User: The target is a DUF7674 domain-containing protein.

Target sequence: MLPDAKIPLLIAQQIPALSPGMEQTGPVTQTIRTFTAYTKQLINKGQLQEVKKCFSMAGVLYRNGSTLLKNAIEDVFLYSISPFLEAQQYIKESLPQSLKHLRNQHLKNTLC

Starting binder: MPMTEEEAEERLEEAQRLGLSPEEKEEYVKSVYEEAKAQGADPDVIFFVSIFLALVKIVAAAN

Modelled complex:
Amino acid sequence: MLPDAKIPLLIAQQIPALSPGMEQTGPVTQTIRTFTAYTKQLINKGQLQEVKKCFSMAGVLYRNGSTLLKNAIEDVFLYSISPFLEAQQYIKESLPQSLKHLRNQHLKNTLC
Amino acid sequence: MPMTEEEAEERLEEAQRLGLSPEEKEEYVKSVYEEAKAQGADPDVIFFVSIFLALVKIVAAAN
């Protein structure tokens, strides 16, 4: 299991553009807010390849993270990204299957 | 057939189920990564596996 303290290192190694934003040592929810803000910037710029990388990272973090990290992915990342998924089909198509499955579970729970 | 996202996910979950040492897990995941490249898998699938490989390396180094 990936320790929460190492999450910024993993993100910075795989998505170097986030390296400056990952130098903070704050709580994991702040790390996910920074990561989410970057992902939203990429969506607004239409940089689909980089958006896909961010989505893949979120999927890995969710599957291998602590309960705290999983909650941050659900409550911060997916919550913030969902309006873009509804508004823009090409963004929705870029979501990895693992995150699509998780989003569907959220919709089921809230709608039923 | 190039490795799919679903196949990559299953291979990586199997690594977790096998109860491997950190070093054995790193080697297993590295082989999945090389296999995906050799099969010409989608770049998104290769990157997904590379993230997990980086994760396993970080966990191994923390021990």

Advisor: Nothing here is measured: all structures and effects on binding come from computational prediction.

User: Should I expect the binder swaps F48E + S50L + I51M to leave binding intact, or change it?

Advisor: Change it for the worse, in the prediction. Glu48 trades contact with target Val60 for a salt bridge to target Arg63, while Met51 loses the target's Leu10 and Val60. Leu50, like the serine, only grazes the target. The bridge probably cannot repay the lost hydrophobic contact.

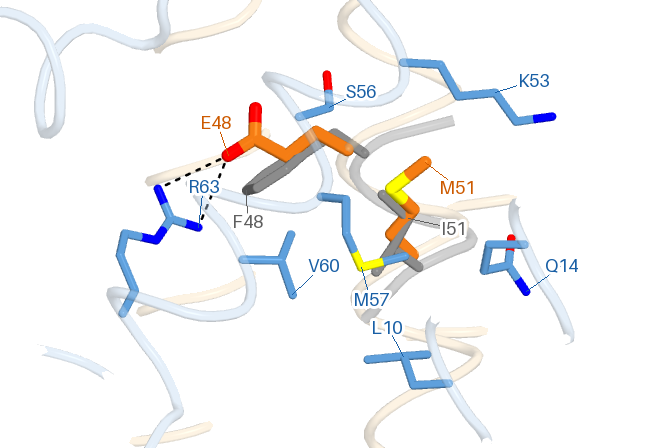
I51M and F48E near target Val60 and Arg63, with old side chains gray, new ones orange and target residues blue. Here and below, any dashes link polar atoms that lie close in one sampled model; the discussion ignores those that don't recur across predictions.

User: Would you expect E9W + I51V + I58L to destabilise the complex?

Advisor: Yes, it is likely destabilised. Trp9 reaches target Arg63, Ser98 and His101, but in the binder's third helix the smaller Val51 loses target Leu10 and Ser56, and Leu58 exchanges target Lys6 and Leu9 for Leu2. That helix may fit less snugly.

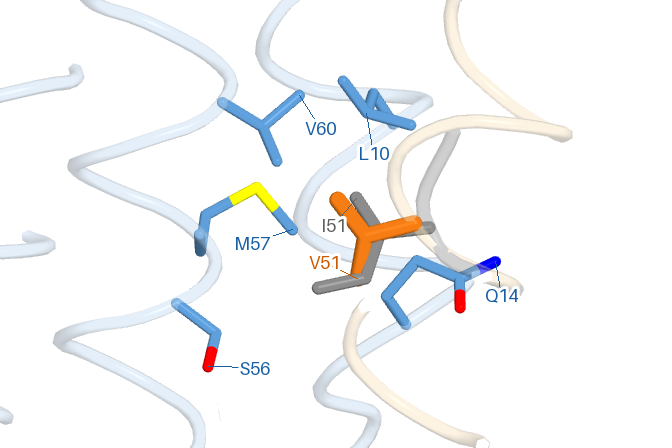
I51V beside target Leu10, Met57 and Val60.

User: Does E9K + I51V + L55E weaken or strengthen the grip?

Advisor: It is predicted to weaken it greatly, leaving no reliable binding arrangement. The parent's Leu55 lies against target Leu2 and Leu10, where a charge would plausibly be costly to bury.

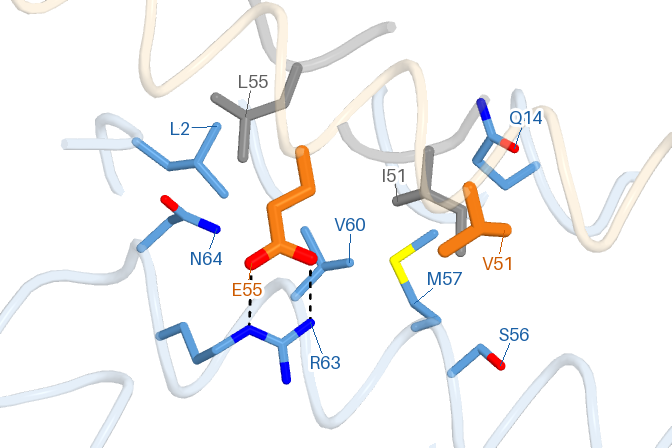
I51V and L55E with target Leu2, Val60 and Asn64.

User: Should I expect E5L + F47A + I58H to change binding?

Advisor: Yes, much for the worse: the model cannot place this variant confidently. The swaps remove Glu5's hydrogen bond to the backbone of target Gln97, Phe47's ring against target Gln14 and Lys53, and Ile58's nonpolar surface beside target Leu9 and Leu10. Any of these could matter.

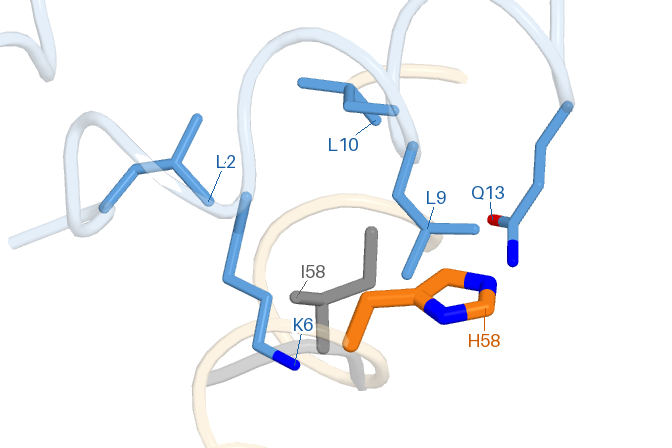
I58H laid onto the parent's pose, near target Leu9 and Leu10.

User: Would E9K + F47I + I58L destabilise the complex?

Advisor: Yes, probably severely, with no dependable pose. Leu58 still allowed docking earlier, so suspicion falls more on losing the Phe47 ring or reversing the charge at binder position 9.

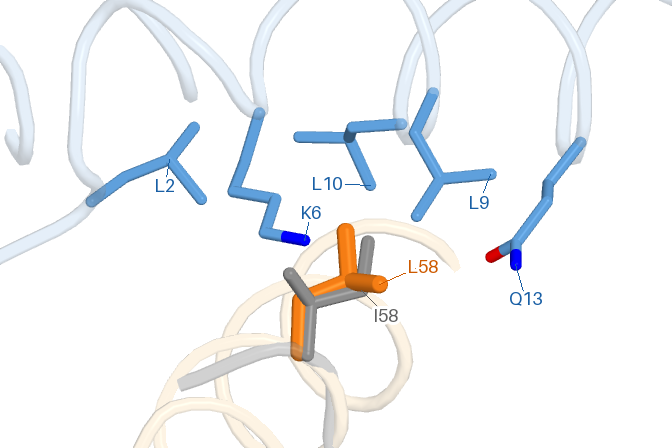
I58L laid onto the parent's pose, near target Lys6 and Leu10.

User: Does F47S + I51T + A60K weaken or strengthen the grip?

Advisor: Weakens it, the model suggests, and the binder sits differently. Ser47 moves to target Met1 and Thr51 to target Leu2 and Leu10, while binder position 60 still makes no lasting contact. Shrinking two hydrophobic anchors may let the helix slip.

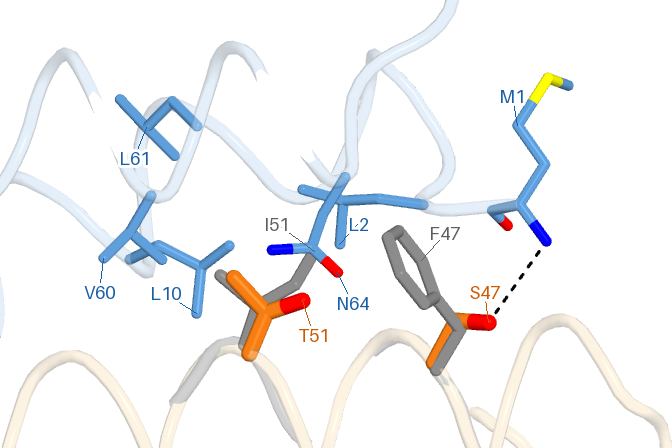
I51T and F47S near target Met1, Leu2 and Leu10, with the old binder laid onto the new pose.

User: Will E9S + S50Y + I58W leave binding intact?

Advisor: No, predicted binding is far worse, and the placement is uncertain. The parent's Ser50 just brushes target Gln14, and its Ile58 nestles against target Lys6, Leu9 and Leu10. Large rings may not fit there.

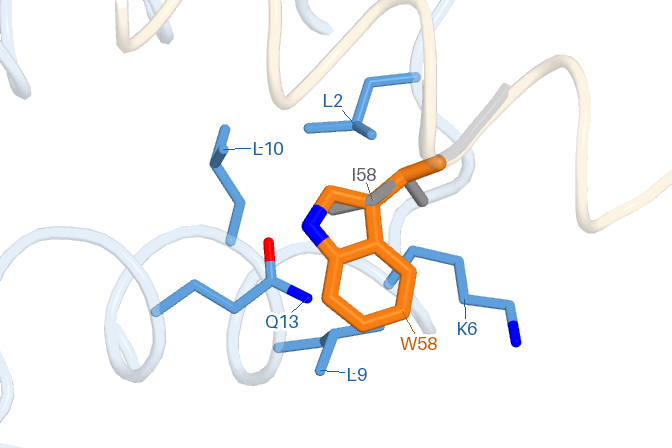
I58W laid onto the parent's pose, near target Lys6, Leu9 and Leu10.

User: Would E5N + F48I + F52Y destabilise the complex?

Advisor: No, stability likely stays about the same, and the parent is kept. Tyr52 adds contact with target Val60 and a hydrogen bond to target Asn64, while binder Gln16 loses its own bond to that residue. Ile48 shifts to target Ser56, and Asn5 drops out of contact. Gains and losses seem to cancel.

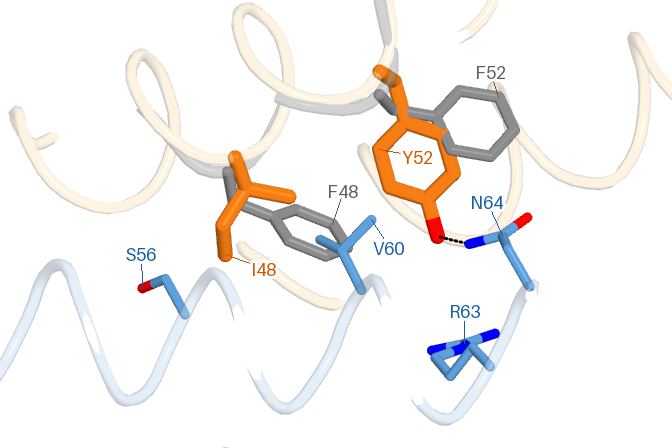
F52Y and F48I beside target Ser56, Val60 and Asn64.

User: Does F47S + F48M + I51T weaken or strengthen the grip?

Advisor: It is expected to weaken it sharply, and no trustworthy pose emerges. Both phenylalanines and Ile51 go at once, probably stripping too much nonpolar surface from the face covering target Gln14, Met57 and Val60.

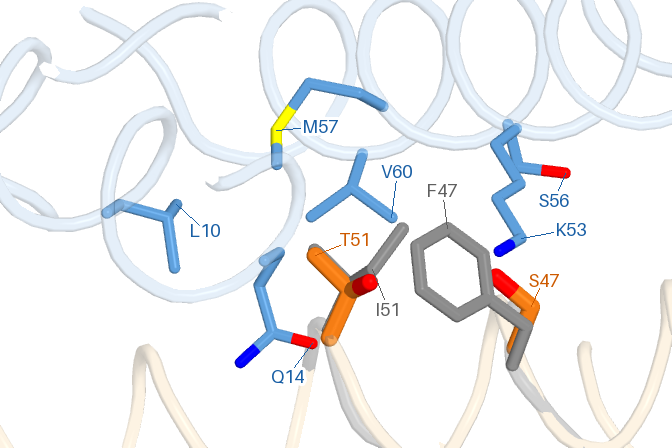
I51T and F47S laid onto the parent's pose, near target Gln14, Lys53 and Met57.

User: Should I expect E13Y + A54M + L55R to change binding?

Advisor: Yes, the prediction is much worse, with no convincing docking. Tyr13 cannot keep Glu13's salt bridge to target Arg63, Met54 may crowd target Gln14, and Arg55 would bring charge to the target's Leu2 and Leu10.

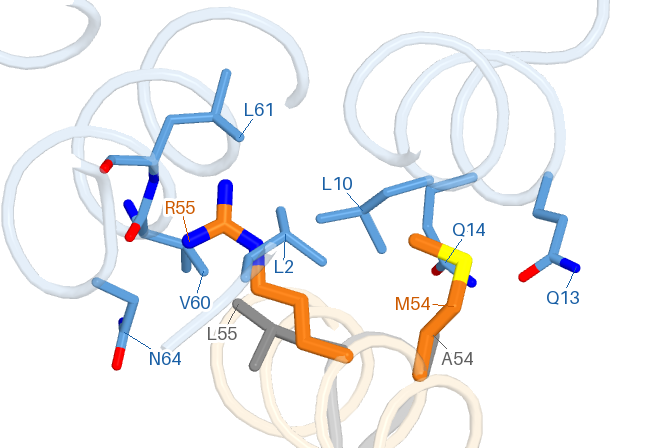
L55R and A54M laid onto the parent's pose, near target Leu2, Leu10 and Gln14.

User: Would Q16T + F48W + I58D destabilise the complex?

Advisor: Yes, likely by a lot; the binder's position becomes unclear. Asp58 would put a carboxylate against target Leu9 and Leu10, a plausible cause. Losing Gln16's bond to target Asn64 or enlarging the ring over target Val60 could contribute.

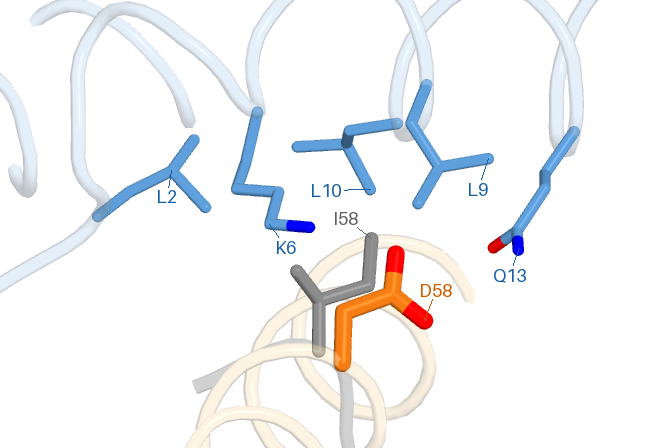
I58D laid onto the parent's pose, near target Leu9 and Leu10.

User: Does K25R + F52E + L55V weaken or strengthen the grip?

Advisor: Strengthens it greatly, by prediction, and this variant becomes the parent. Where Phe52 only rested against target Asn64, Glu52 hydrogen-bonds to it and forms a salt bridge with target Arg63. Arg25, in the second helix, newly bonds to Asn64 too, despite Arg63's like charge nearby. Val55 keeps the leucine's contacts and adds target Val60. Polar partners seem to suit this edge, though no swap is tested alone.

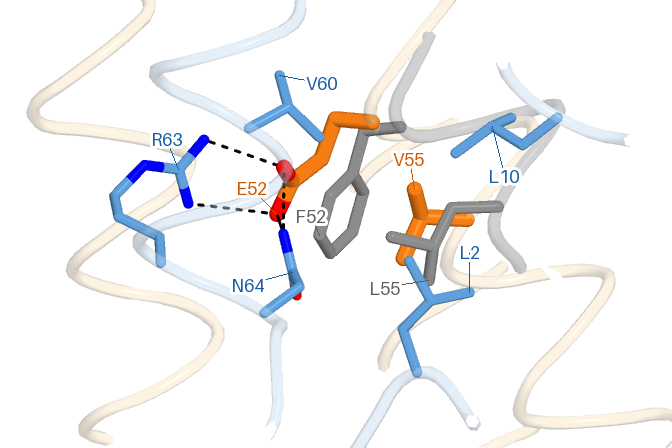
L55V and F52E with target Leu10, Val60, Arg63 and Asn64.

User: Will Q16D + I51T + A62S leave binding intact?

Advisor: No, modelled binding gets worse. Asp16 replaces the glutamine's hydrogen bonds to target Arg63, including its backbone, with a salt bridge. Thr51 bonds to target Gln14 but loses target Ser56, and Ser62 hardly reaches the target. Binder Glu5 also loses a salt bridge to target Lys52, though binder Asp44 gains one. The contacts single out no cause.

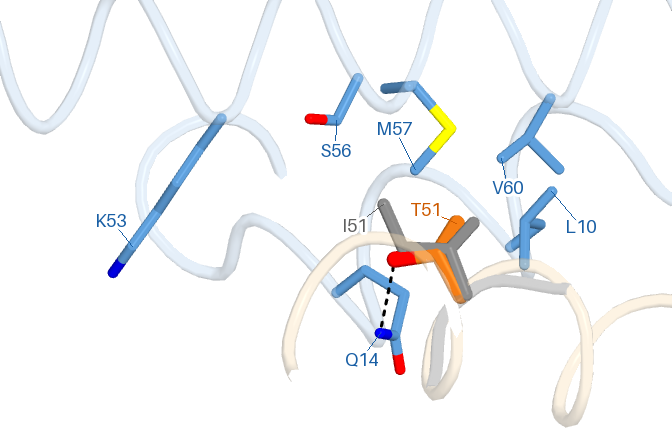
I51T beside target Gln14, Ser56 and Met57.

User: Would E6P + E9W + F47A destabilise the complex?

Advisor: Yes, it is likely destabilised a great deal. Pro6 loses a hydrogen bond to target Gln97. Trp9 touches target Arg63 and Ser98 but gives up the glutamate's bonds to the target's Gln97–Ser98 stretch. Ala47 no longer reaches target Gln14 or Lys53. Both the polar network and an anchor appear to suffer.

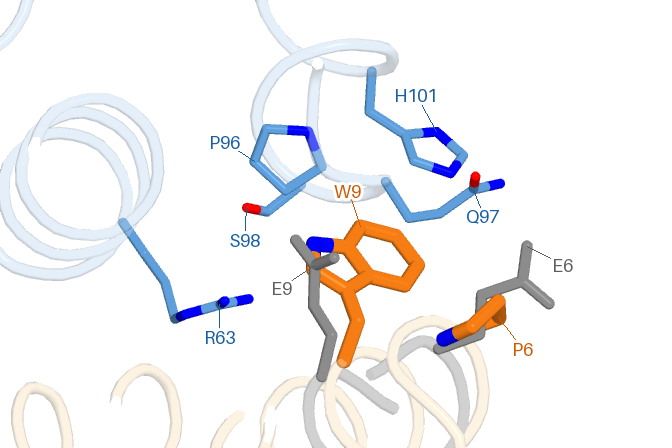
E9W and E6P near target Arg63, Gln97 and Ser98.

User: Does E5L + L12F + I51T weaken or strengthen the grip?

Advisor: Neither; the predicted grip is essentially unchanged, so the parent stays. Leu5 forfeits the salt bridge to target Lys52, perhaps offset by Phe12 leaning on target Arg63 and Thr51 hydrogen-bonding to target Gln14.

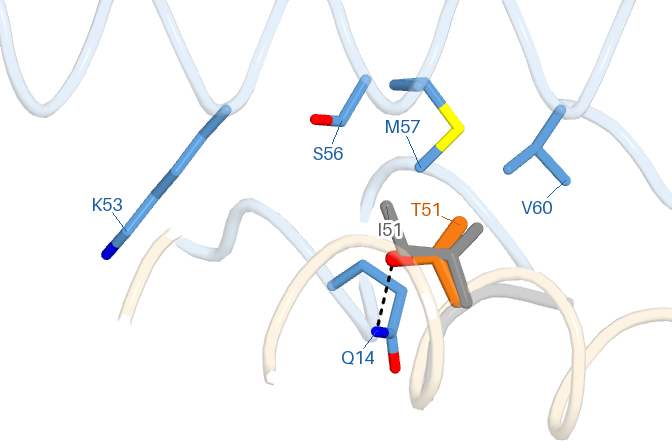
I51T with target Gln14, Met57 and Val60.

User: Should I expect L12F + D44Q + I51T to change binding?

Advisor: Yes, for the better in the model, making this the new parent. Asp44 merely touched target Lys52; Gln44 also hydrogen-bonds to its backbone and to target Ser56. Thr51 bonds to target Gln14 while still touching target Met57 and Val60, and Phe12 only skims target Arg63. The previous variant shares those two swaps, so the gain probably reflects Gln44, retaining Glu5, or both.

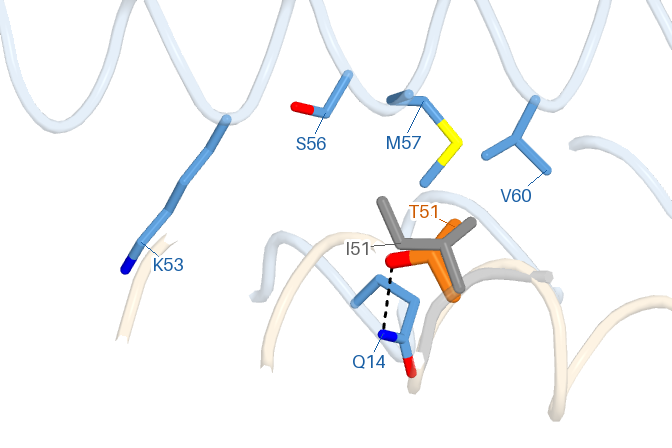
I51T among target Gln14, Lys53, Met57 and Val60.

User: Would E9R + R25E + T51S destabilise the complex?

Advisor: Yes, that is likely. Arg9 loses the glutamate's salt bridge to target Arg63 and its hydrogen bonds to target Gln97 and Ser98. Glu25 lets go of target Asn64. Ser51 keeps the bond to target Gln14 but loses target Met57, presumably for want of threonine's methyl group.

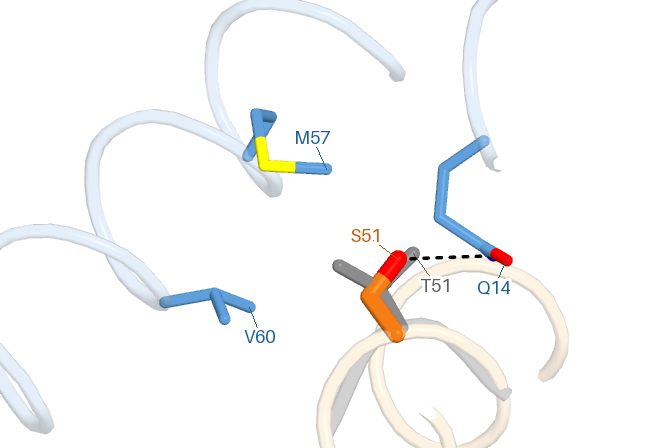
T51S beside target Gln14, Met57 and Val60.

User: Does E9D + I58K + V59A weaken or strengthen the grip?

Advisor: Weakens it, according to the prediction. The shorter Asp9 still pairs with target Arg63 but loses the bonds to target Gln97 and Ser98. Lys58 keeps target Leu10 while losing Leu2 and Lys6, and Ala59 still touches target Met1. Reduced reach and charge on a nonpolar patch may both cost.

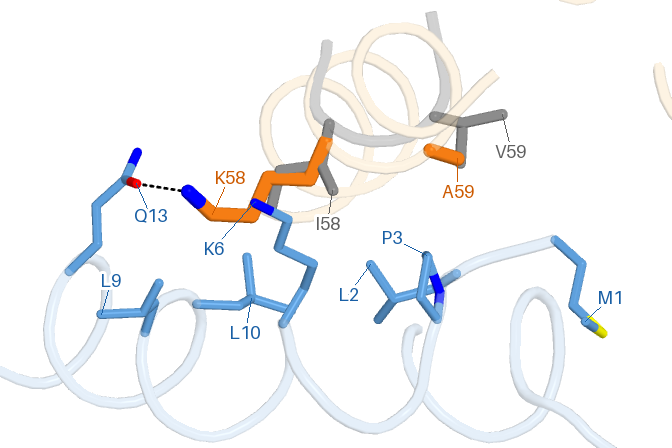
I58K and V59A near target Met1, Leu2, Lys6 and Leu10.

User: Which design comes out best?

Advisor: The one carrying L12F + K25R + D44Q + I51T + F52E + L55V, which docks confidently and is predicted to bind far better than the start.

Final binder: MPMTEEEAEERFEEAQRLGLSPEEREEYVKSVYEEAKAQGADPQVIFFVSTELAVVKIVAAAN

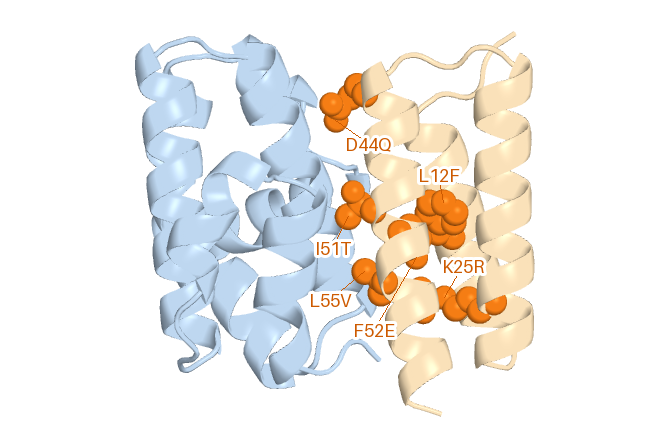
The final complex, target pale blue and binder pale orange, with side chains changed from the start as orange spheres.

User: What does this target want from a binder?

Advisor: The predictions favor a mostly hydrophobic third helix bordered by polar partners, though swaps always come in groups, so individual roles are inferred. Binder Phe47 supplies a ring against target Gln14 and Lys53, and Phe48 covers target Val60. Compact, branched Val55 and Ile58 suit the target's Leu2 and Leu10. Binder position 51 takes isoleucine or, in the right company, threonine, which combines nonpolar contact with a bond to target Gln14.

Around this core, the model favors binder Glu9 and Glu52 for target Arg63, with Glu9 also reaching target Gln97 and Ser98. Binder Gln16 bonds to target Arg63, Arg25 and Glu52 to target Asn64, and Gln44 to target Lys52 and Ser56.

The predictions argue against charges at binder positions 55 and 58, large rings at 58, replacing Phe47 or Glu9, and shrinking several hydrophobic anchors together.